Engineer: The target is the nonribosomal peptide synthetase ecdA, possibly just one domain of it, and the binder is a nanobody.

Target sequence: MTPMEEFSTFTWMDLSEPPEWNDVEACIKFLGEKGVVIDDVKCFDQVTNLKRFTERCNRDEEFSGLQVHQKWTKYFEKAKSIACYLELLNIAQFVFALSSHNANVERVSH

Starting nanobody: DVQLVESGGGLVQPGGSLRLSCAASESEFSRKNMAWYRQGPGEQRELVAVIFSSGRPAYADSVKGRFTISRDNAKNMVYLLMSNLRPEDTAVYYCNRGAYGPWGQGTQVTVSS

Folding the sequences together gives this model.
């Protein structure tokens, strides 16, 4: 599987648009193939919260201009107060590790 | 504009069964994921079951093996068949598209001996 194919599975994570469950579900299936198990019911609820957050925050030009990891940091800071974020955290930790690895590889000339 | 009307609640003894119905006035209903939530006295609303647009169901651990969610796309209906009911299932039950948008009035389920 190429980095571009994996990246397209994670496109929803840039939060430029509110995420839809079908996009996240495809990501969960991919993670399952890699041995990372995500609870559907808990994650469905967490995605609903994330969708509301991004809808509200994307109206703010300062938020829209943030880097992807900064957007996720702001979400998790808010989500701590409701204690309902672990499935999304597991997804984000996996994807950011993968994206960081791919970016480093691409920056190194062959 | 989305309207959700829950029905089928009632008083039932432990071990009993009820079938809840949700009528949704929703365009493109067949493409929407639908869910049942419940809220007990003094509790926060919690997700009980979801029926995805694909037809695949998923359940909270507290109700697995006892509840069955289903949908009828021709009639824009969602159902929740509750079996082997317990006192802790007492709650107002709501349907929604994942806790997004307006809520219906719900339907009361009371499990008491």
């Amino acid at each position: 599987m190429t980095p571009m194919e994996e990246f397209s599975t994670f496109t929803w994570m840039d939060l430029s648009e509110p995420p839809e469950w079908n996009d996240v579900e495809a990501c969960i299936k991919f993670l399952g193939e890699k041995g990372v198990v995500i609870d559907d019911v808990k994650c469905f609820d967490q995605v609903t919260n994330l969708k509301r957050f991004t809808e509200r925050c994307n109206r703010d030009e300062e938020f829209s201009g943030l880097q992807v990891h900064q957007k996720w940091t702001k979400y998790f800071e808010k989500a701590k107060s409701i204690a309902c974020y672990l499935e999304l955290l597991n997804i984000a930790q996996f994807v950011f590790a993968l994206s960081s690895h791919n970016a480093n590889v691409e920056r190194v000339s062959h | 504009d989305v309207q959700l009307v829950e029905s089928g609640g009632g008083l039932v003894q432990p071990g009993g069964s009820l079938r809840l119905s949700c009528a949704a006035s929703e365009s493109e209903f067949s493409r929407k994921n639908m869910a049942w939530y419940r809220q007990g006295p003094g509790e926060q609303r919690e997700l009980v079951a979801v029926i995805f647009s694909s037809g695949r169901p998923a359940y909270a651990d507290s109700v697995k093996g006892r509840f069955t969610i289903s949908r009828d796309n021709a009639k824009n209906m969602v159902y929740l068949l509750m079996s082997n009911l317990r006192p802790e299932d007492t709650a107002v039950y709501y349907c929604n598209r994942g806790a997004y948008g307006p809520w219906g009035q719900g339907t009361q389920v009371t499990v008491s001996s």

Where does it sit?

Analyst: On a mostly helical patch, where the target's aromatic W21 and F44 lie among acidic E25, D40 and D45, with T48, K51 and R52 further along. Numbering is sequential along each chain, not by an antibody scheme. All structures and outcomes here are computed by a prediction model rather than measured.

Engineer: What does F52M+R56N+A58M+Y100K do to the nanobody?

Analyst: In CDR2, F52 rests against target W21 and F44, R56 forms salt bridges with E25 and D40, and A58 grazes D40 and V41. In CDR3, Y100 lies against target R52. Computed binding goes down sharply, leaving no reliable pose. Losing aromatic packing and charge pairing together may explain it.

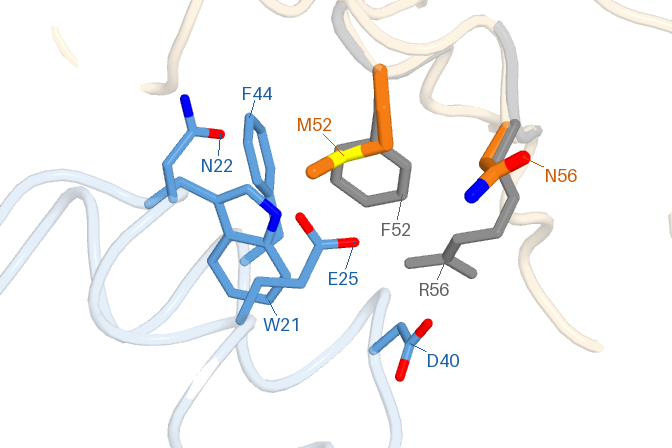
R56N and F52M near target W21, E25, D40 and F44, with old side chains gray, new ones orange and target residues blue. These views use one predicted model apiece and draw its polar contacts as dashes; the discussion ignores those that don't recur across predictions.

Engineer: And F52L+G98I?

Analyst: Besides F52's aromatic contacts, this involves CDR3's G98, whose backbone hydrogen-bonds to target T48. The mutant is expected to be a much weaker binder and cannot be placed confidently. Leucine may not replace a flat ring, or isoleucine may crowd the loop.

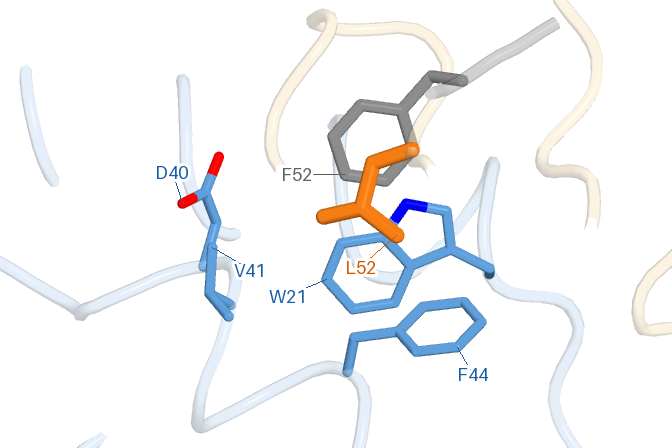
F52L beside target W21, D40, V41 and F44.

Engineer: What about R56Y+A99D?

Analyst: R56 pairs with the target's acids, and CDR3's A99 makes a backbone hydrogen bond to target R52. The result is far inferior by the score, with no dependable pose. Tyrosine cannot supply arginine's positive charge, a plausible cause.

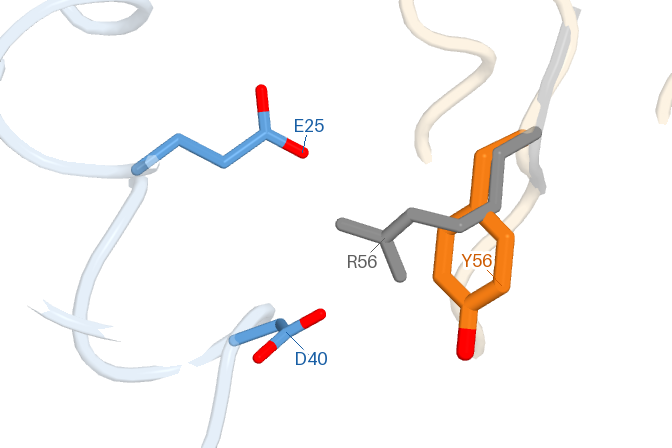
R56Y beside target E25 and D40.

Engineer: How does N33D+Y100D fare?

Analyst: CDR1's N33 touches target F44, and Y100 leans on target R52. Computed binding is about unchanged, so the start remains the working design. D33 still meets F44, while D100 only brushes R52, suggesting that the tyrosine ring is dispensable.

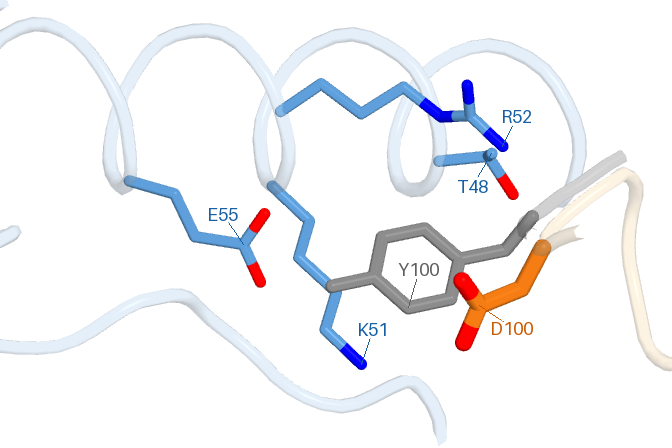
Y100D with target T48, K51, R52 and E55.

Engineer: What happens with A58G+A99D?

Analyst: A58 skims target D40 and V41, and A99 has its backbone bond to target R52. The pair is predicted to strengthen binding and becomes the working design. G58 grazes only V41, D99 lightly touches T48 and K51, and binder V50 gains packing on V41, although R56 loses E25. Glycine may let CDR2 settle differently, and aspartate suits a nearby lysine, but their effects are not separated.

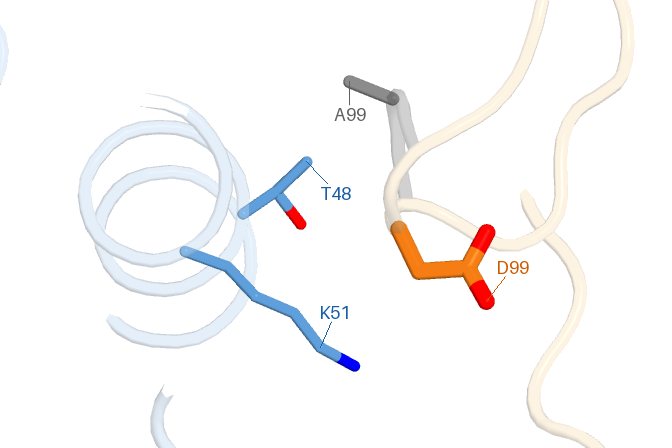
A99D beside target T48 and K51.

Engineer: From there, V50Y+N96W?

Analyst: V50 in CDR2 sits against target V41 and F44, while N96 in CDR3 has no stable contact. Computed binding drops steeply, and no convincing pose emerges. Two large rings may simply not fit.

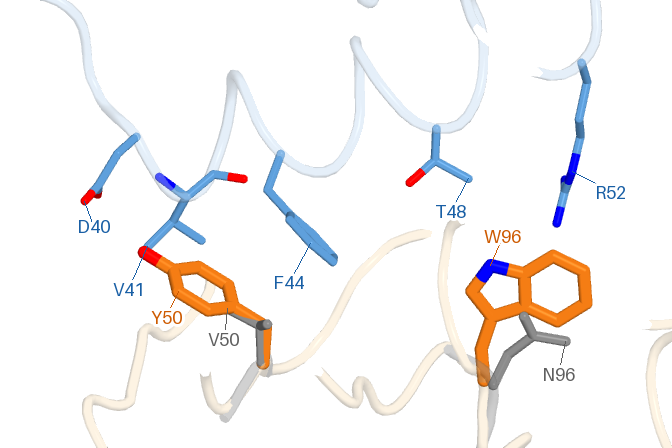
V50Y and N96W with target D40, V41, F44, T48 and R52.

Engineer: What of P57A+G58A+D99A+G101S?

Analyst: CDR2's P57 and CDR3's G101 make no lasting contact, G58 grazes target V41, and D99 brushes T48 and K51. This is expected to be a weaker binder, with an uncertain pose. It reverses both mutations just adopted, which may be explanation enough.

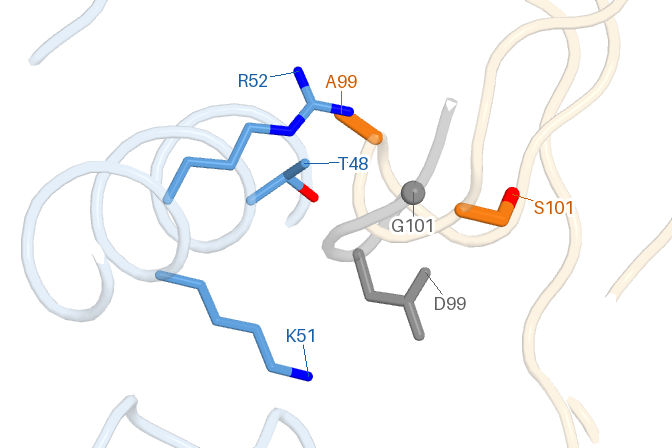
D99A and G101S with target T48, K51 and R52.

Engineer: And R56Q+Y59L?

Analyst: R56 has its salt bridge to target D40, and CDR2's Y59 just reaches V41. Together the mutations are predicted to weaken binding. L59 still brushes V41, but Q56 holds no contact, and framework D61 comes close to the like-charged target D39. Both the lost bridge and that repulsion could contribute.

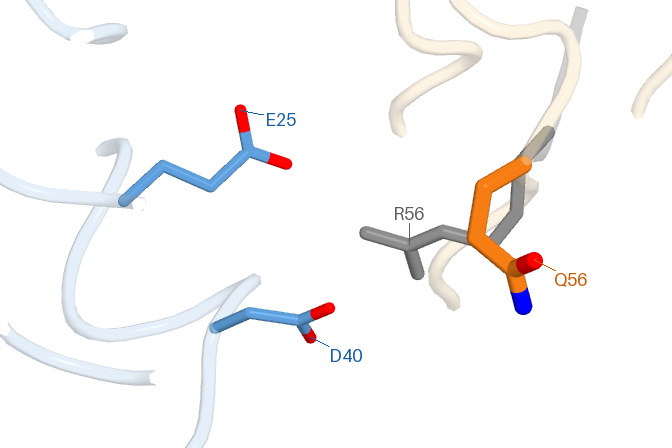
R56Q beside target E25 and D40.

Engineer: How about V50S+G98I+D99E+Y100L?

Analyst: V50 contacts target V41 and F44, G98 bonds to T48, D99 skims T48 and K51, and Y100 lies on R52 and E55. By the score this mutant is greatly inferior, and its pose is unresolved. Serine would give up hydrophobic packing and isoleucine would restrict the loop, though blame cannot be assigned.

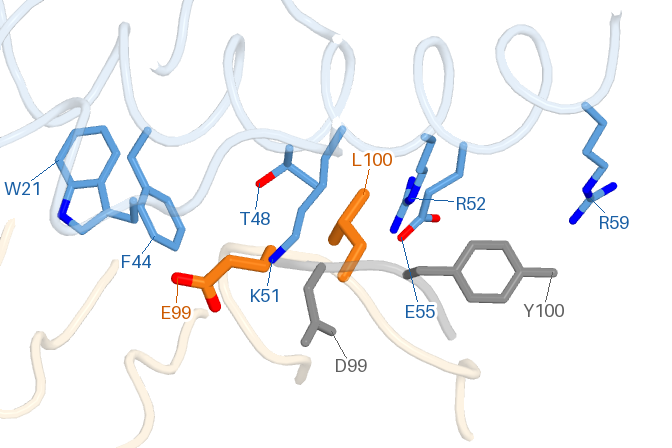
D99E and Y100L with target T48, K51, R52 and E55.

Engineer: What does G58A+D99P do?

Analyst: G58 is in slight contact with target V41, and D99 with T48 and K51. Computed binding goes down. A58 grazes D40 and V41, P99 packs against D45 and T48, and Y100 gains T48. Binder Y37 hydrogen-bonds to D45, and R56 regains E25. However, V50 loses V41, G98 loses its T48 bond, and Y100 leaves E55. The new contacts apparently do not repay those losses.

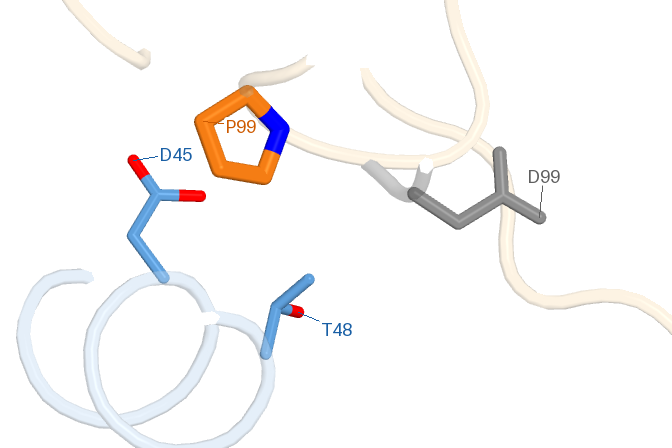
D99P beside target D45 and T48.

Engineer: And R97L+G98W?

Analyst: CDR3's R97 lightly touches target F44, and G98 has its backbone bond to T48. The mutant is inferior by the score. L97 makes no stable contact, yet W98 spreads over E20, W21, F44, V47 and T48 and hydrogen-bonds to T48. The contacts do not explain the decline, though loop strain might.

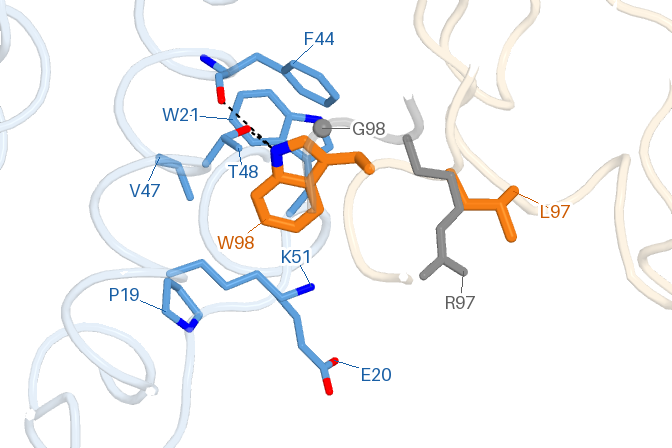
G98W and R97L with target E20, W21, F44, V47 and T48.

Engineer: What about S54H+Y59G?

Analyst: S54 in CDR2 has no steady partner, and Y59 skims target V41. Computed binding goes up, making this the working design. H54 hydrogen-bonds to E25, G59 still grazes V41, and F52 adds packing on D40. Histidine's longer reach probably helps it meet the acid, though removing the tyrosine may also matter.

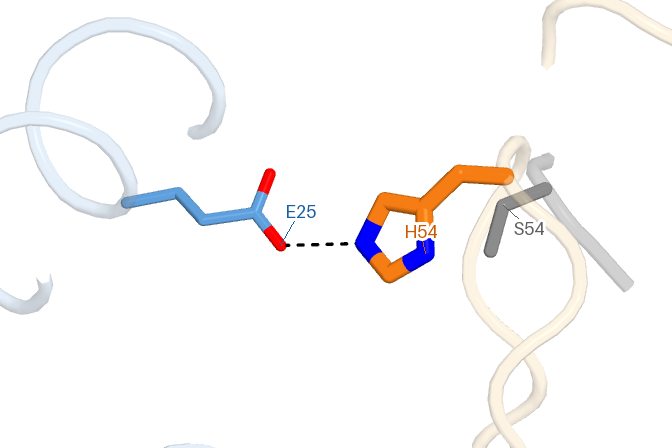
S54H beside target E25.

Engineer: How does F52W+R97K compare?

Analyst: F52 now nestles against target W21, D40 and F44, while R97 brushes F44. A weaker binder is expected. W52 contacts D40 and V41 instead of the aromatics, and K97 has no lasting contact. Framework L47 gains F44, but N33 loses it, and the hydrogen bonds from H54 and G98 disappear. The larger ring seems to shift the interface.

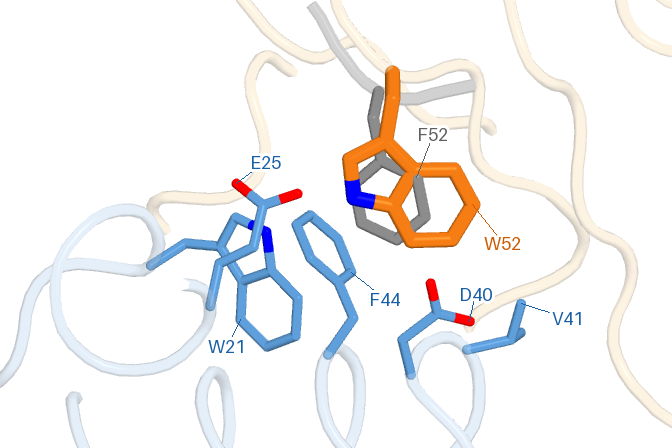
F52W with target W21, E25, D40, V41 and F44.

Engineer: And F52N+R56G+G98A+Y100G?

Analyst: F52 sits on target W21, D40 and F44, R56 pairs with D40, and G98 bonds to T48. Y100 lies along K51, R52 and E55, hydrogen-bonding to E55. The set is predicted to weaken binding severely, with no trustworthy pose. It probably strips away too much contact surface.

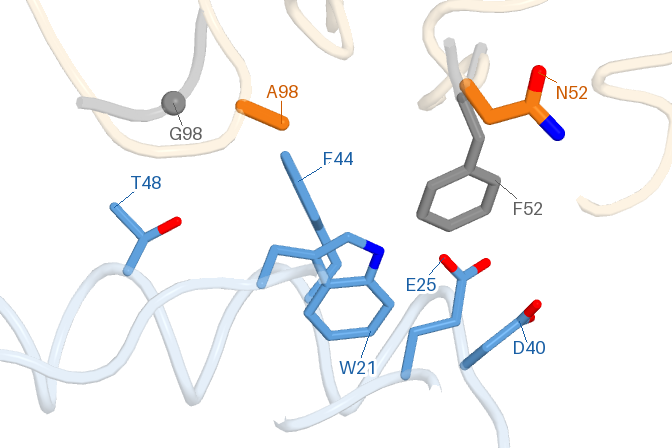
F52N and G98A with target W21, D40, F44 and T48.

Engineer: What happens with F52V+G98L?

Analyst: These replace the ring against target W21, D40 and F44 and the glycine bonded to T48. Computed binding falls a long way, and the placement is unreliable. As with F52L+G98I, hydrophobicity alone seems insufficient, although either position could be responsible.

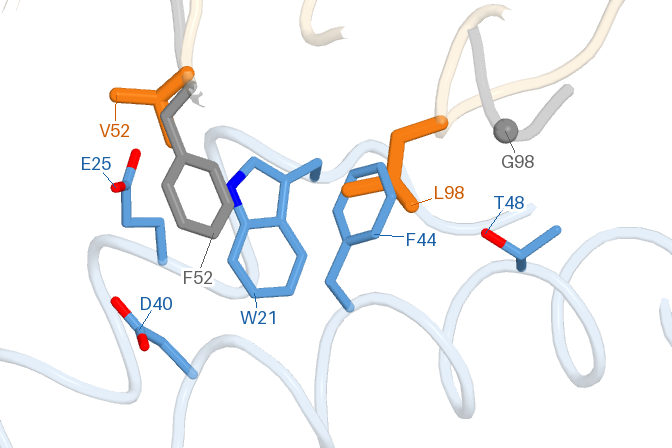
F52V and G98L with target W21, D40, F44 and T48.

Engineer: What about R56K+G58K?

Analyst: R56 bridges to target D40, and G58 grazes V41. This is expected to be a far weaker binder. K56 has no stable contact, while K58 takes over the D40 salt bridge and packs against V41. Positive charge near D40 is apparently not enough. Arginine's geometry or glycine's small size may matter.

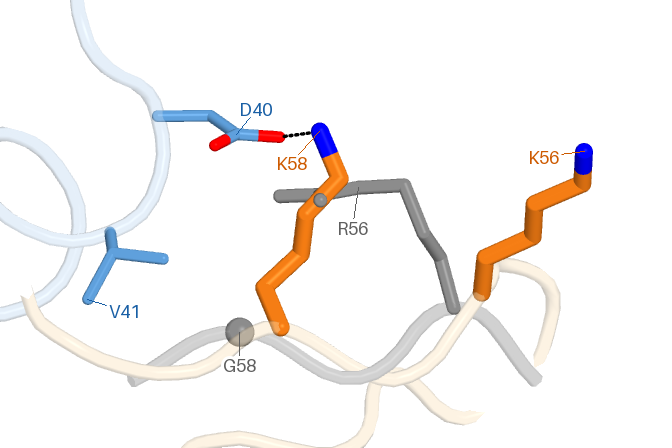
G58K and R56K beside target D40 and V41.

Engineer: And E28D+P57A+Y100V+G101S?

Analyst: CDR1's E28, along with P57 and G101, has no steady contact. Y100 lies along target K51, R52 and E55, with a hydrogen bond to E55. The mutant is superior by the score and becomes the working design. None of the new residues holds a contact, but D99 forms a salt bridge with K51 and H54 packs against E25, while G98 loses its T48 bond. The gain looks indirect, perhaps from loop repositioning.

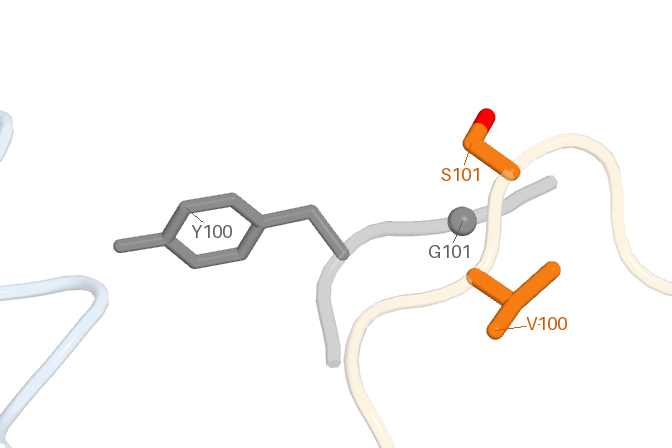
Y100V and G101S, with no target residue close enough to be drawn.

Engineer: Which design is best overall?

Analyst: That one, carrying E28D+S54H+P57A+A58G+Y59G+A99D+Y100V+G101S. It is expected to be a much stronger binder than the start, with a moderately confident interface.

Its sequence: DVQLVESGGGLVQPGGSLRLSCAASESDFSRKNMAWYRQGPGEQRELVAVIFSHGRAGGADSVKGRFTISRDNAKNMVYLLMSNLRPEDTAVYYCNRGDVSPWGQGTQVTVSS

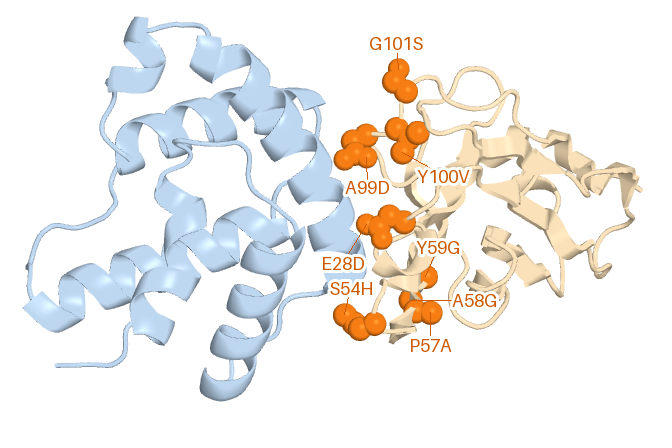
The final complex, with the target pale blue, the binder pale orange and side chains that differ from the start as orange spheres.

Engineer: So what does this target want from a binder?

Analyst: The predictions favor a snug cover for target W21, V41 and F44: phenylalanine at binder position 52 and compact valine at 50, with N33 also on F44 and framework L47 against D45. Around that, they favor complementary polar groups, with histidine at 54 for target E25 and aspartate at 99 for K51. Binder D61 pairs with target K42, though it remains near the like-charged D39.

They also favor glycine at 58 and 98 and arginine at 56, although R56's salt bridge is not among the final design's main contacts. Position 100 needs no aromatic ring. The changes to avoid are replacing F52 or R56 and adding bulk at 50, 58 or 98, even where that adds contacts. Because the mutations always come in groups, each preference is an inference.